# Reading a minibinder interface with a DnaA-like domain

The starting design is a 92-residue helical minibinder that lays its first helix along a mostly helical patch of the target, a chromosomal replication initiator DnaA C-terminal domain-containing protein from Kordia algicida. All structures and outcomes here are computed, and none comes from an experiment.

Target sequence: MKSKEFNYRDLQDHIEVMIGKFGLQNSVKFLGRLIDNTQVGSDKDARAKKIVELTIAKSIEVFNLEKDKFYQSDLTEYKDARMSCYYIIHKYTQISYGRISEIFQQKKRSVWYFQSKCEEMISIAKFYPKFMSLHTIVENYIINHISNLNS

Starting binder sequence: MVTAEELRRALRLKVLDKAYEEYGDEVDEEEIEDFVEEVMKRVTDDFLKRLVRDVESNEDGLSLDEFIERVIKDLGVEEEMERMLRAVRRLR

Co-folded model of the target and the binder:
Amino acid sequence: MKSKEFNYRDLQDHIEVMIGKFGLQNSVKFLGRLIDNTQVGSDKDARAKKIVELTIAKSIEVFNLEKDKFYQSDLTEYKDARMSCYYIIHKYTQISYGRISEIFQQKKRSVWYFQSKCEEMISIAKFYPKFMSLHTIVENYIINHISNLNS
Amino acid sequence: MVTAEELRRALRLKVLDKAYEEYGDEVDEEEIEDFVEEVMKRVTDDFLKRLVRDVESNEDGLSLDEFIERVIKDLGVEEEMERMLRAVRRLR
């Protein structure tokens, strides 16, 4: 519990000022660009690759899938697992959906569709309790990994 | 408890999902979105109010997913998709 306790007062004050000046969406984009600045570009690429690897491995495990079929199967649970990956990878690495489609050996159109579907499913999560429980486990794993990178 | 707006969004997503499965490689994203919006015109506020009551009563013990699938069938969405797909194929 105490390892998760943060003092964000100053950060919160600055975030509120940013939202007031630029709106929520622009503030989030601006903070994302500041996080992605060029001060550790090669380390950023290595971190992104690691997040991709961990997300895929964790999704296969959590969705209880066969690794050999992960990229090729059209069964619903495989599509859901890949969909979860597209969303999480983009959110935490900022890798484009075009590049994600190359990684997953899928058409760009398919990746566009499934990432959009994932966003909508999250917005009405009560209709998708099974997917949401699995997706949340994968996402929390990645959040925990990211939280430990600076130590 | 399900709101009318949540049910509308779930129906829309299901229509979109079915259209993507049938059309995915043959039409562009704009054409799929146009089809979905046309179907969703049939989902009026009064229609949704009735559906909310049906979900709350749940006489048949259906899951939300099963309920949405039945509504999609009752709306004739699959028949409309088949007509549009045949029309698209003829233009090519």
């Amino acid at each position: 519990m105490k390892s998760k306790e943060f003092n964000y007062r100053d950060l919160q004050d600055h975030i509120e000022v940013m939202i007031g000046k630029f709106g929520l969406q622009n503030s989030v984009k601006f903070l994302g660009r500041l996080i992605d600045n060029t001060q550790v570009g090669s380390d950023k690429d290595a971190r992104a690759k690691k997040i991709v690897e961990l997300t895929i491995a964790k999704s296969i495990e959590v969705f209880n899938l066969e690794k050999d079929k992960f990229y090729q199967s059209d069964l619903t649970e495989y599509k859901d697992a890949r969909m979860s990956c597209y969303y999480i990878i983009h959110k935490y690495t900022q890798i484009s959906y075009g590049r994600i489609s190359e990684i997953f050996q899928q058409k760009k159109r398919s990746v566009w569709y499934f990432q959009s579907k994932c966003e909508e499913m999250i917005s009405i999560a009560k209709f998708y309790p099974k997917f949401m429980s699995l997706h949340t486990i994968v996402e929390n794993y990645i959040i925990n990994h990211i939280s430990n990178l600076n130590s | 408890m399900v709101t009318a707006e949540e049910l509308r969004r779930a129906l829309r997503l299901k229509v979109l999902d079915k259209a993507y499965e049938e059309y995915g490689d043959e039409v562009d994203e704009e054409e799929i979105e146009d089809f979905v919006e046309e179907v969703m015109k049939r989902v009026t506020d009064d229609f949704l109010k009735r559906l909310v009551r049906d979900v709350e009563s749940n006489e048949d013990g259906l899951s939300l997913d099963e309920f949405i699938e039945r509504v999609i069938k009752d709306l004739g969405v699959e028949e409309e998709m088949e007509r549009m797909l045949r029309a698209v194929r003829r233009l090519r």

The binder's N-terminal end sits against target I124, K126 and F127. Helix 1 continues past target E120, K117 and Y113, and the following loop and helix 2 reach target R109 and W112. Each variant is made from, and compared with, the baseline, meaning the best design so far. Replacements are always in the binder.

## The loop beside target R109

Q: Binder D28 only grazes target R109. What does D28Q do?

A: Predicted affinity is about the same. Q28 also just brushes R109, so the negative charge here seems to add little.

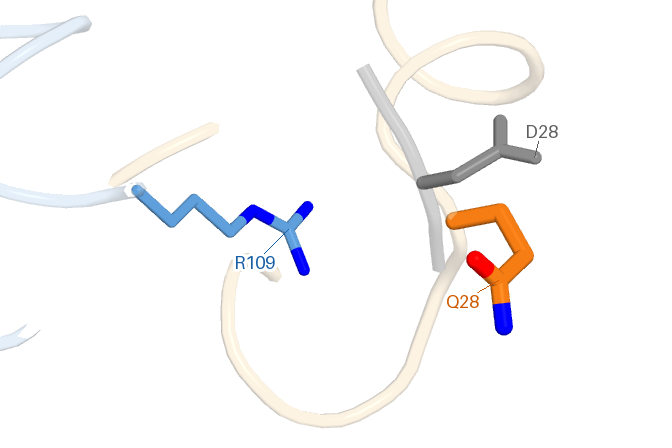
D28Q beside target R109, with the old side chain in gray, the new one in orange and the target in blue. Only one of the repeated predictions is pictured each time, with dashes for its possible hydrogen bonds; only those that persist from model to model count as bonds in the text.

Q: What if D28E keeps the charge near R109 and lengthens the side chain?

A: The replacement is computed to be neutral. E28 remains at the fringe of R109, and binder E29 loses contact with target W112 at no evident net cost. Neither replacement at 28 is kept.

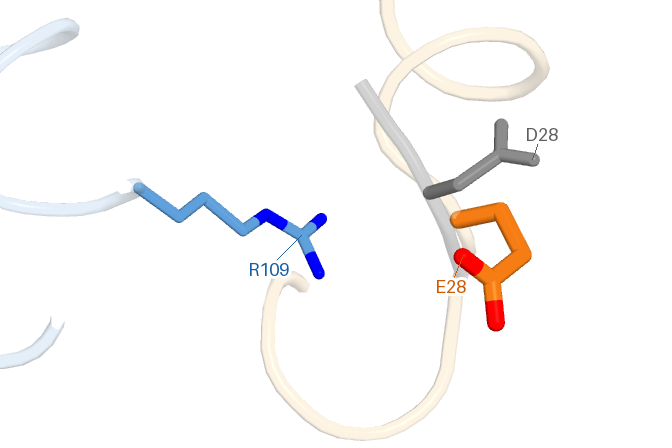
D28E near target R109, with the old binder overlaid on the new pose.

## Helix 1 and the target's aromatic residues

Q: Binder L7 rests against target F127. How does L7D fare?

A: It is computed to be strongly unfavorable, and no reliable bound arrangement emerges. A charge is probably hard to accommodate beside an aromatic ring and the binder's own nonpolar residues.

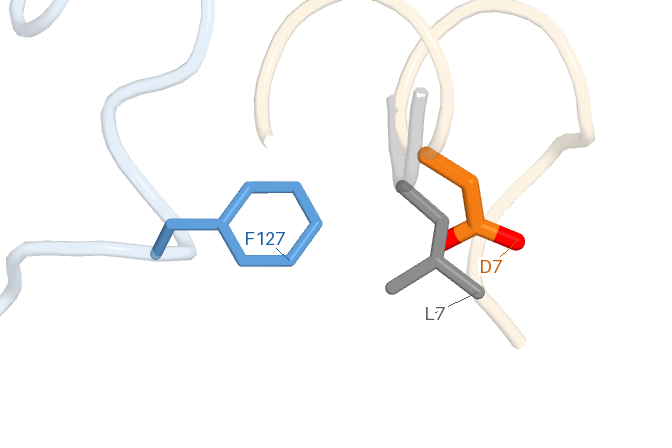
L7D with target F127.

Q: Binder E6 touches target I124, K126 and F127 and forms a salt bridge with K126, while L16 lies against target Y113. What follows from E6V with L16E?

A: Predicted affinity is far lower, and the model cannot place the binder with confidence. Losing the salt bridge or putting a charge against Y113 could each matter, but this pair does not separate them.

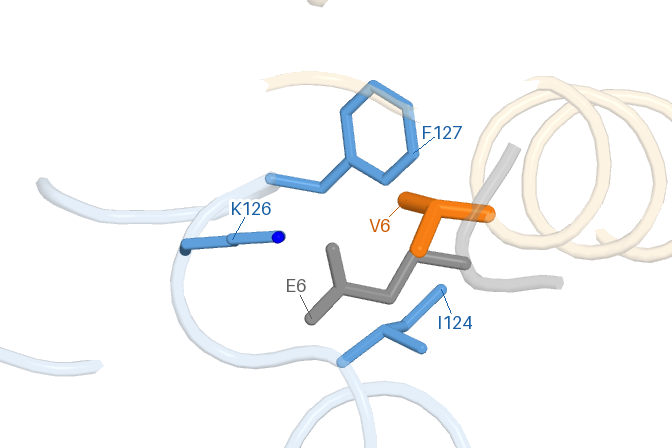
E6V with target I124, K126 and F127.

Q: Binder Y20 leans on target Y113. What happens when Y20F removes its hydroxyl?

A: Predicted affinity hardly moves. F20 touches target R109, S110 and Y113, and binder E21 gains a salt bridge with target K79. The hydroxyl appears dispensable, and the baseline stays.

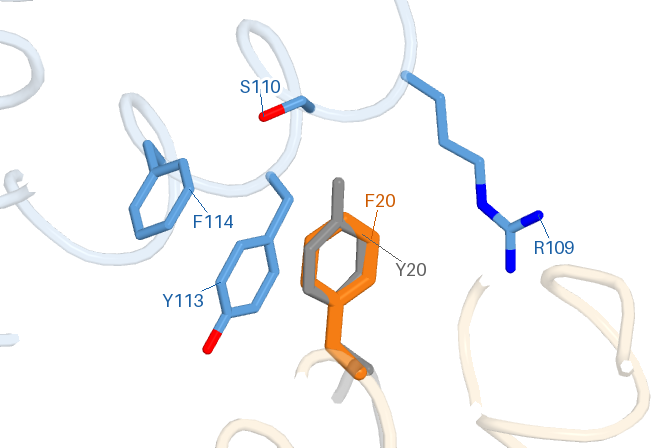
Y20F among target R109, S110, Y113 and F114.

Q: What does L7Y do to the position that meets target F127?

A: It is computed to be unfavorable. Y7 still meets F127, while contact with target K126 passes from binder E6 to V2. The bulkier, more polar ring may fit poorly where leucine sat.

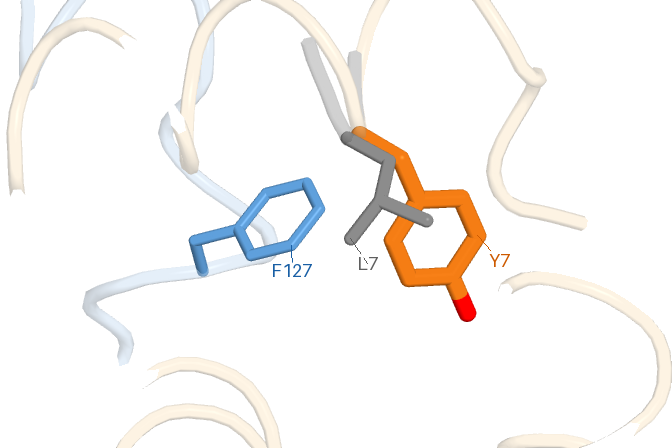
L7Y with target F127.

Q: Binder R9 makes a salt bridge with target E120, hydrogen-bonds to S123 and touches I124, while Y20 contacts target Y113. How does R9Q with Y20V compare?

A: Predicted affinity is lower. Q9 keeps only I124, and V20 still reaches Y113. Binder V27 loses its backbone hydrogen bond to target R109, which E29 now touches. The lost charge pair and the smaller residue at 20 are both plausible causes.

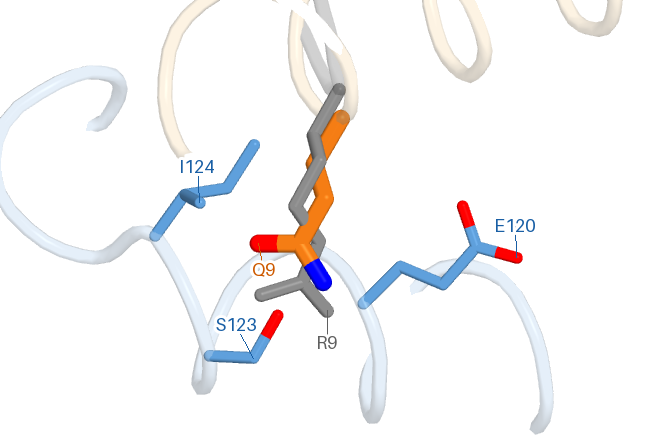
R9Q with target E120, S123 and I124.

Q: E6Q removes the charge that pairs with target K126 but preserves the side chain's shape. What results?

A: The change is computed to be neutral. Q6 still lies against I124, K126 and F127 without the salt bridge, suggesting that packing matters more here than charge. E6 stays in the baseline.

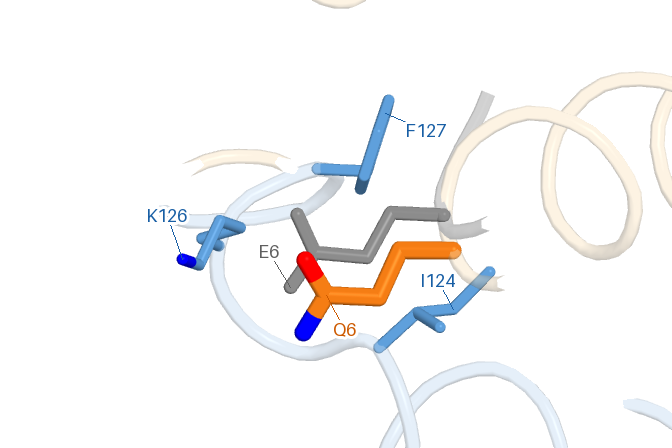
E6Q with target I124, K126 and F127.

## The middle of helix 1 and helix 2

Q: Binder L13 nestles among target K117, E120 and Y128, and E29 touches target W112. What comes of L13V with E29D?

A: The pair is computed to be unfavorable. V13 retains only E120. D29 trades W112 for packing and a salt bridge with target R109, and binder E21 pairs with target K79. The new charge pairs apparently do not offset the lost packing, though neither replacement can be singled out.

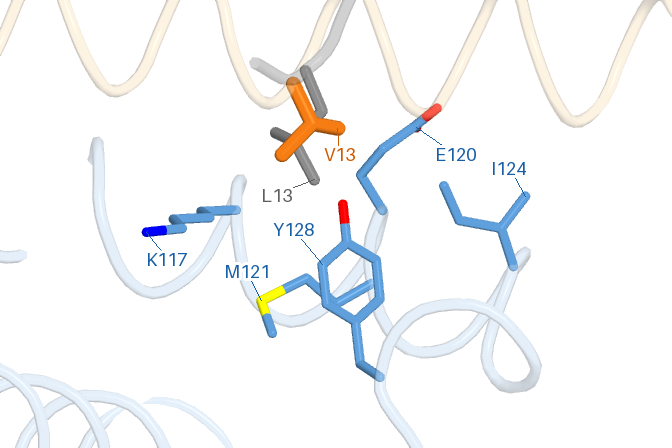
L13V with target K117, E120, M121, I124 and Y128.

Q: Binder V36, in helix 2, has no persistent contact with the target. What does V36I do?

A: Predicted affinity is much higher, and this variant becomes the baseline. I36 does not engage the target either, but binder L16 adds target W112 and S116, and Y20 adds R109. Meanwhile L7 leaves F127, and R9 loses its hydrogen bond to S123. The extra methyl group may adjust how the binder's helices pack together, seating them better around W112.

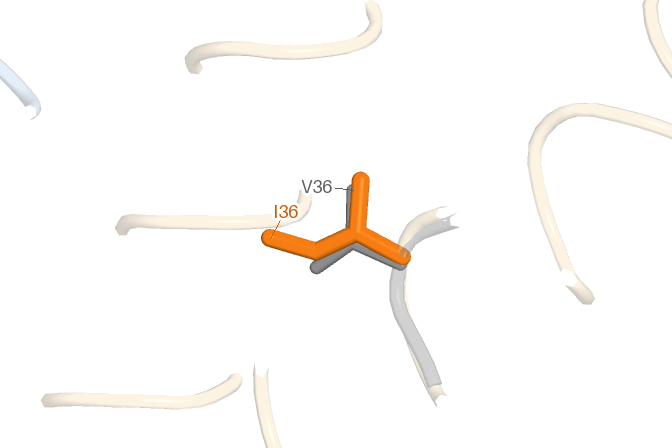
V36I, with the old binder overlaid on the new pose and no target residue near enough to draw.

Q: On this baseline, L13 still contacts target K117, E120 and Y128. How does L13N fare?

A: It is computed to be highly unfavorable, leaving no dependable model of the complex. A short polar amide is probably a poor substitute for leucine against Y128 and the carbon stems of K117 and E120.

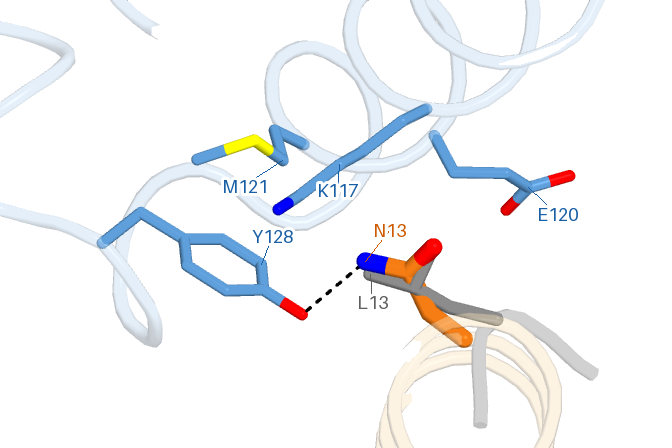
L13N with target K117, E120, M121 and Y128.

Q: Binder E29 now touches both target R109 and W112. What does E29D do alone?

A: Predicted affinity is lower. D29 forms a salt bridge with R109 but leaves W112, as do binder L16 and I32, and L16 also loses S116. Toward the other end, L7 regains F127, R9 regains S123 and L64 touches K126. Since losing only the E29 contact was tolerated with D28E, the wider retreat from W112 is the likelier cause.

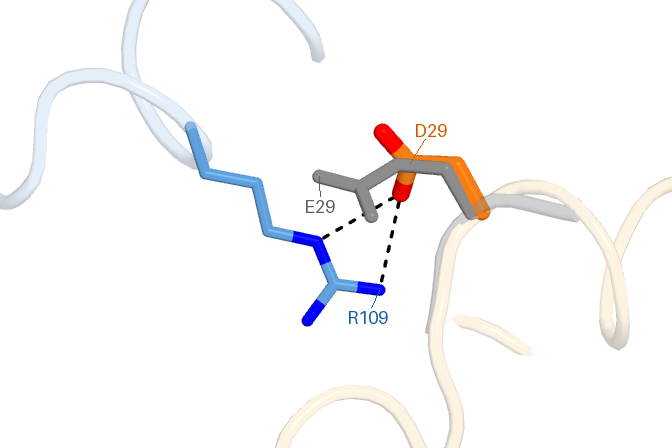
E29D with target R109, the old binder overlaid on the new pose.

Q: Binder R12 lies against target E120 and forms a salt bridge with it. What is the effect of R12K?

A: Predicted affinity is essentially unchanged, so R12 stays. K12 preserves both interactions, and binder L16 gains target K117. Either long, positive side chain seems to serve.

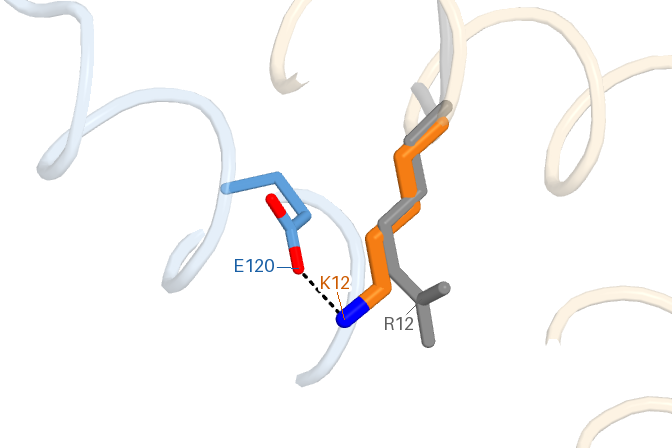
R12K with target E120.

Q: L13 meets target K117, E120 and Y128, and binder L64, in helix 4, meets F127. What about L13V with L64P?

A: Together they are computed to be strongly unfavorable. V13 again misses Y128, and P64 has no lasting target contact. Binder L16 loses S116, although L16 and D17 gain packing against K117 and L7 returns to F127. Proline may distort helix 4, but its effect cannot be separated from that of the smaller valine.

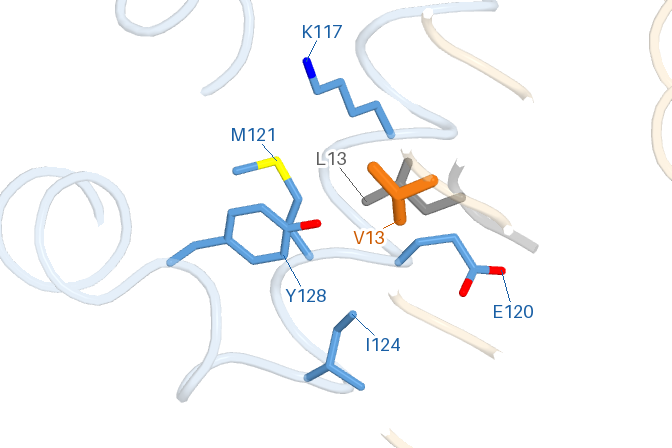
L13V with target K117, E120, M121, I124 and Y128.

Q: Binder L16 spans target W112, Y113 and S116, and E33 also touches W112. How does L16M with E33D compare?

A: Predicted affinity is far lower. M16 holds only Y113, and D33 no longer reaches the target. Binder E29 and I32 lose W112, and Y20 loses R109. L7 and I68 gain F127, and R9 bonds to S123 again. The loss of packing around W112 probably explains the drop, whichever replacement drives it.

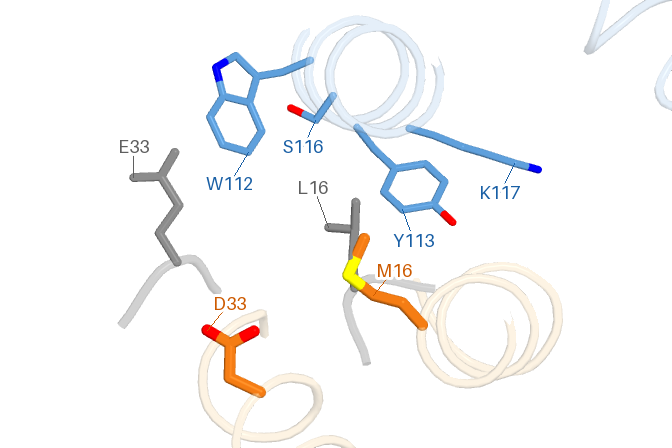
L16M and E33D with target W112, Y113, S116 and K117.

## Positions outside the contact surface

Q: Neither binder K41, in helix 2, nor V71, in helix 4, makes steady contact with the target. What do K41E and V71A do together?

A: They are computed to be favorable, and both enter the baseline. The new residues also stay off the target, but binder L16 gains K117, D25 forms a salt bridge with R109, and E33 hydrogen-bonds to W112. A shift in the binder's own packing or charge balance may be responsible, with each replacement's share unknown.

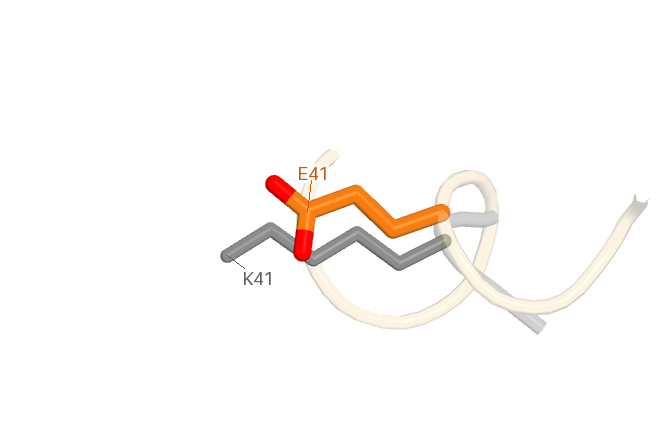
K41E, with no target residue close enough to show.

Q: Binder M84, in helix 5, has no sustained target contact. What does M84R change?

A: Predicted affinity stays about level. R84 does not engage the target either, probably because it lies too far away, and it is not kept.

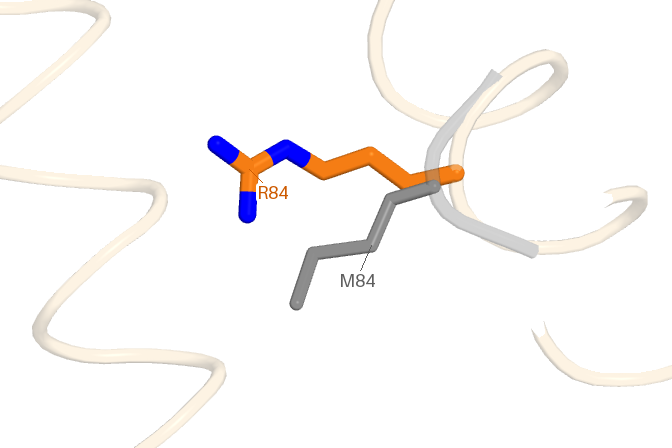
M84R, with no target residue within drawing range.

Q: Binder L91, near the end of helix 5, is also off the interface. How does L91A fare?

A: It is computed to be neutral. A91 gains no target contact, suggesting that bulk here matters little, and the baseline stays.

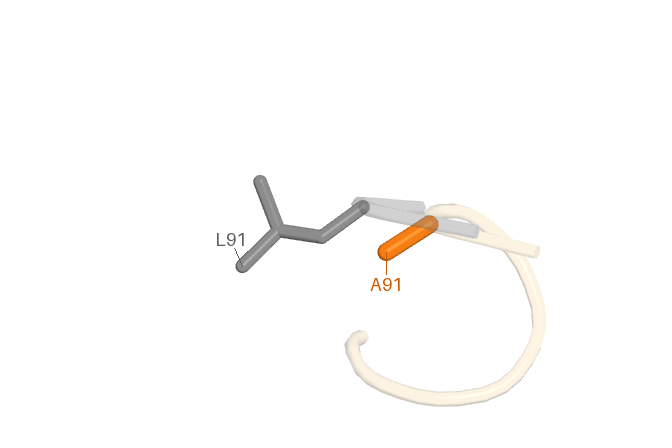
L91A, with no target residue near enough to appear.

## What this target wants from a binder

The best design carries V36I, K41E and V71A. Its interface is modelled with confidence, and its predicted affinity is much higher than that of the starting design.

Final binder sequence: MVTAEELRRALRLKVLDKAYEEYGDEVDEEEIEDFIEEVMERVTDDFLKRLVRDVESNEDGLSLDEFIERAIKDLGVEEEMERMLRAVRRLR

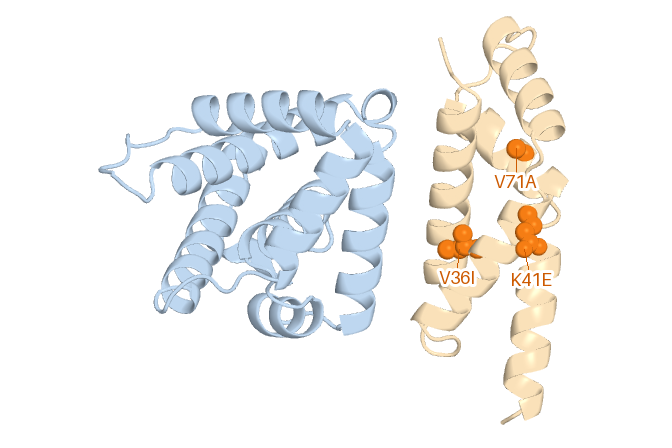
The final complex, with the target in pale blue, the binder in pale orange and the side chains that differ from the start as orange spheres.

The predictions favor close packing along helix 1, with leucine at binder 13 against target K117, E120 and Y128, and leucine at 16 against W112, Y113, S116 and K117. They favor surrounding target W112 with binder I32 and full-length glutamates at 29 and 33, apparently supported from behind by isoleucine at 36. Binder V2, A10 and L64 cover target F127. Leucine remains preferred at 7 even though its F127 contact disappears, perhaps because it supports the fold.

Around these sites, the models accept either Y or F at 20, E or Q at 6, and R or K at 12. The best design pairs binder R9 and R12 with target E120, D17 with K117, and D25 with R109, while the loop backbone also hydrogen-bonds to R109.

The predictions disfavor aspartate or tyrosine at 7, asparagine at 13, and shortening E29 to aspartate, even for a new salt bridge. Valine at 6, 13 or 20, glutamine at 9, glutamate or methionine at 16, aspartate at 33 and proline at 64 appear only in unfavorable pairs, so they are suspect but not individually resolved. Positions off the interface deserve attention too, since every replacement carried forward lies at one.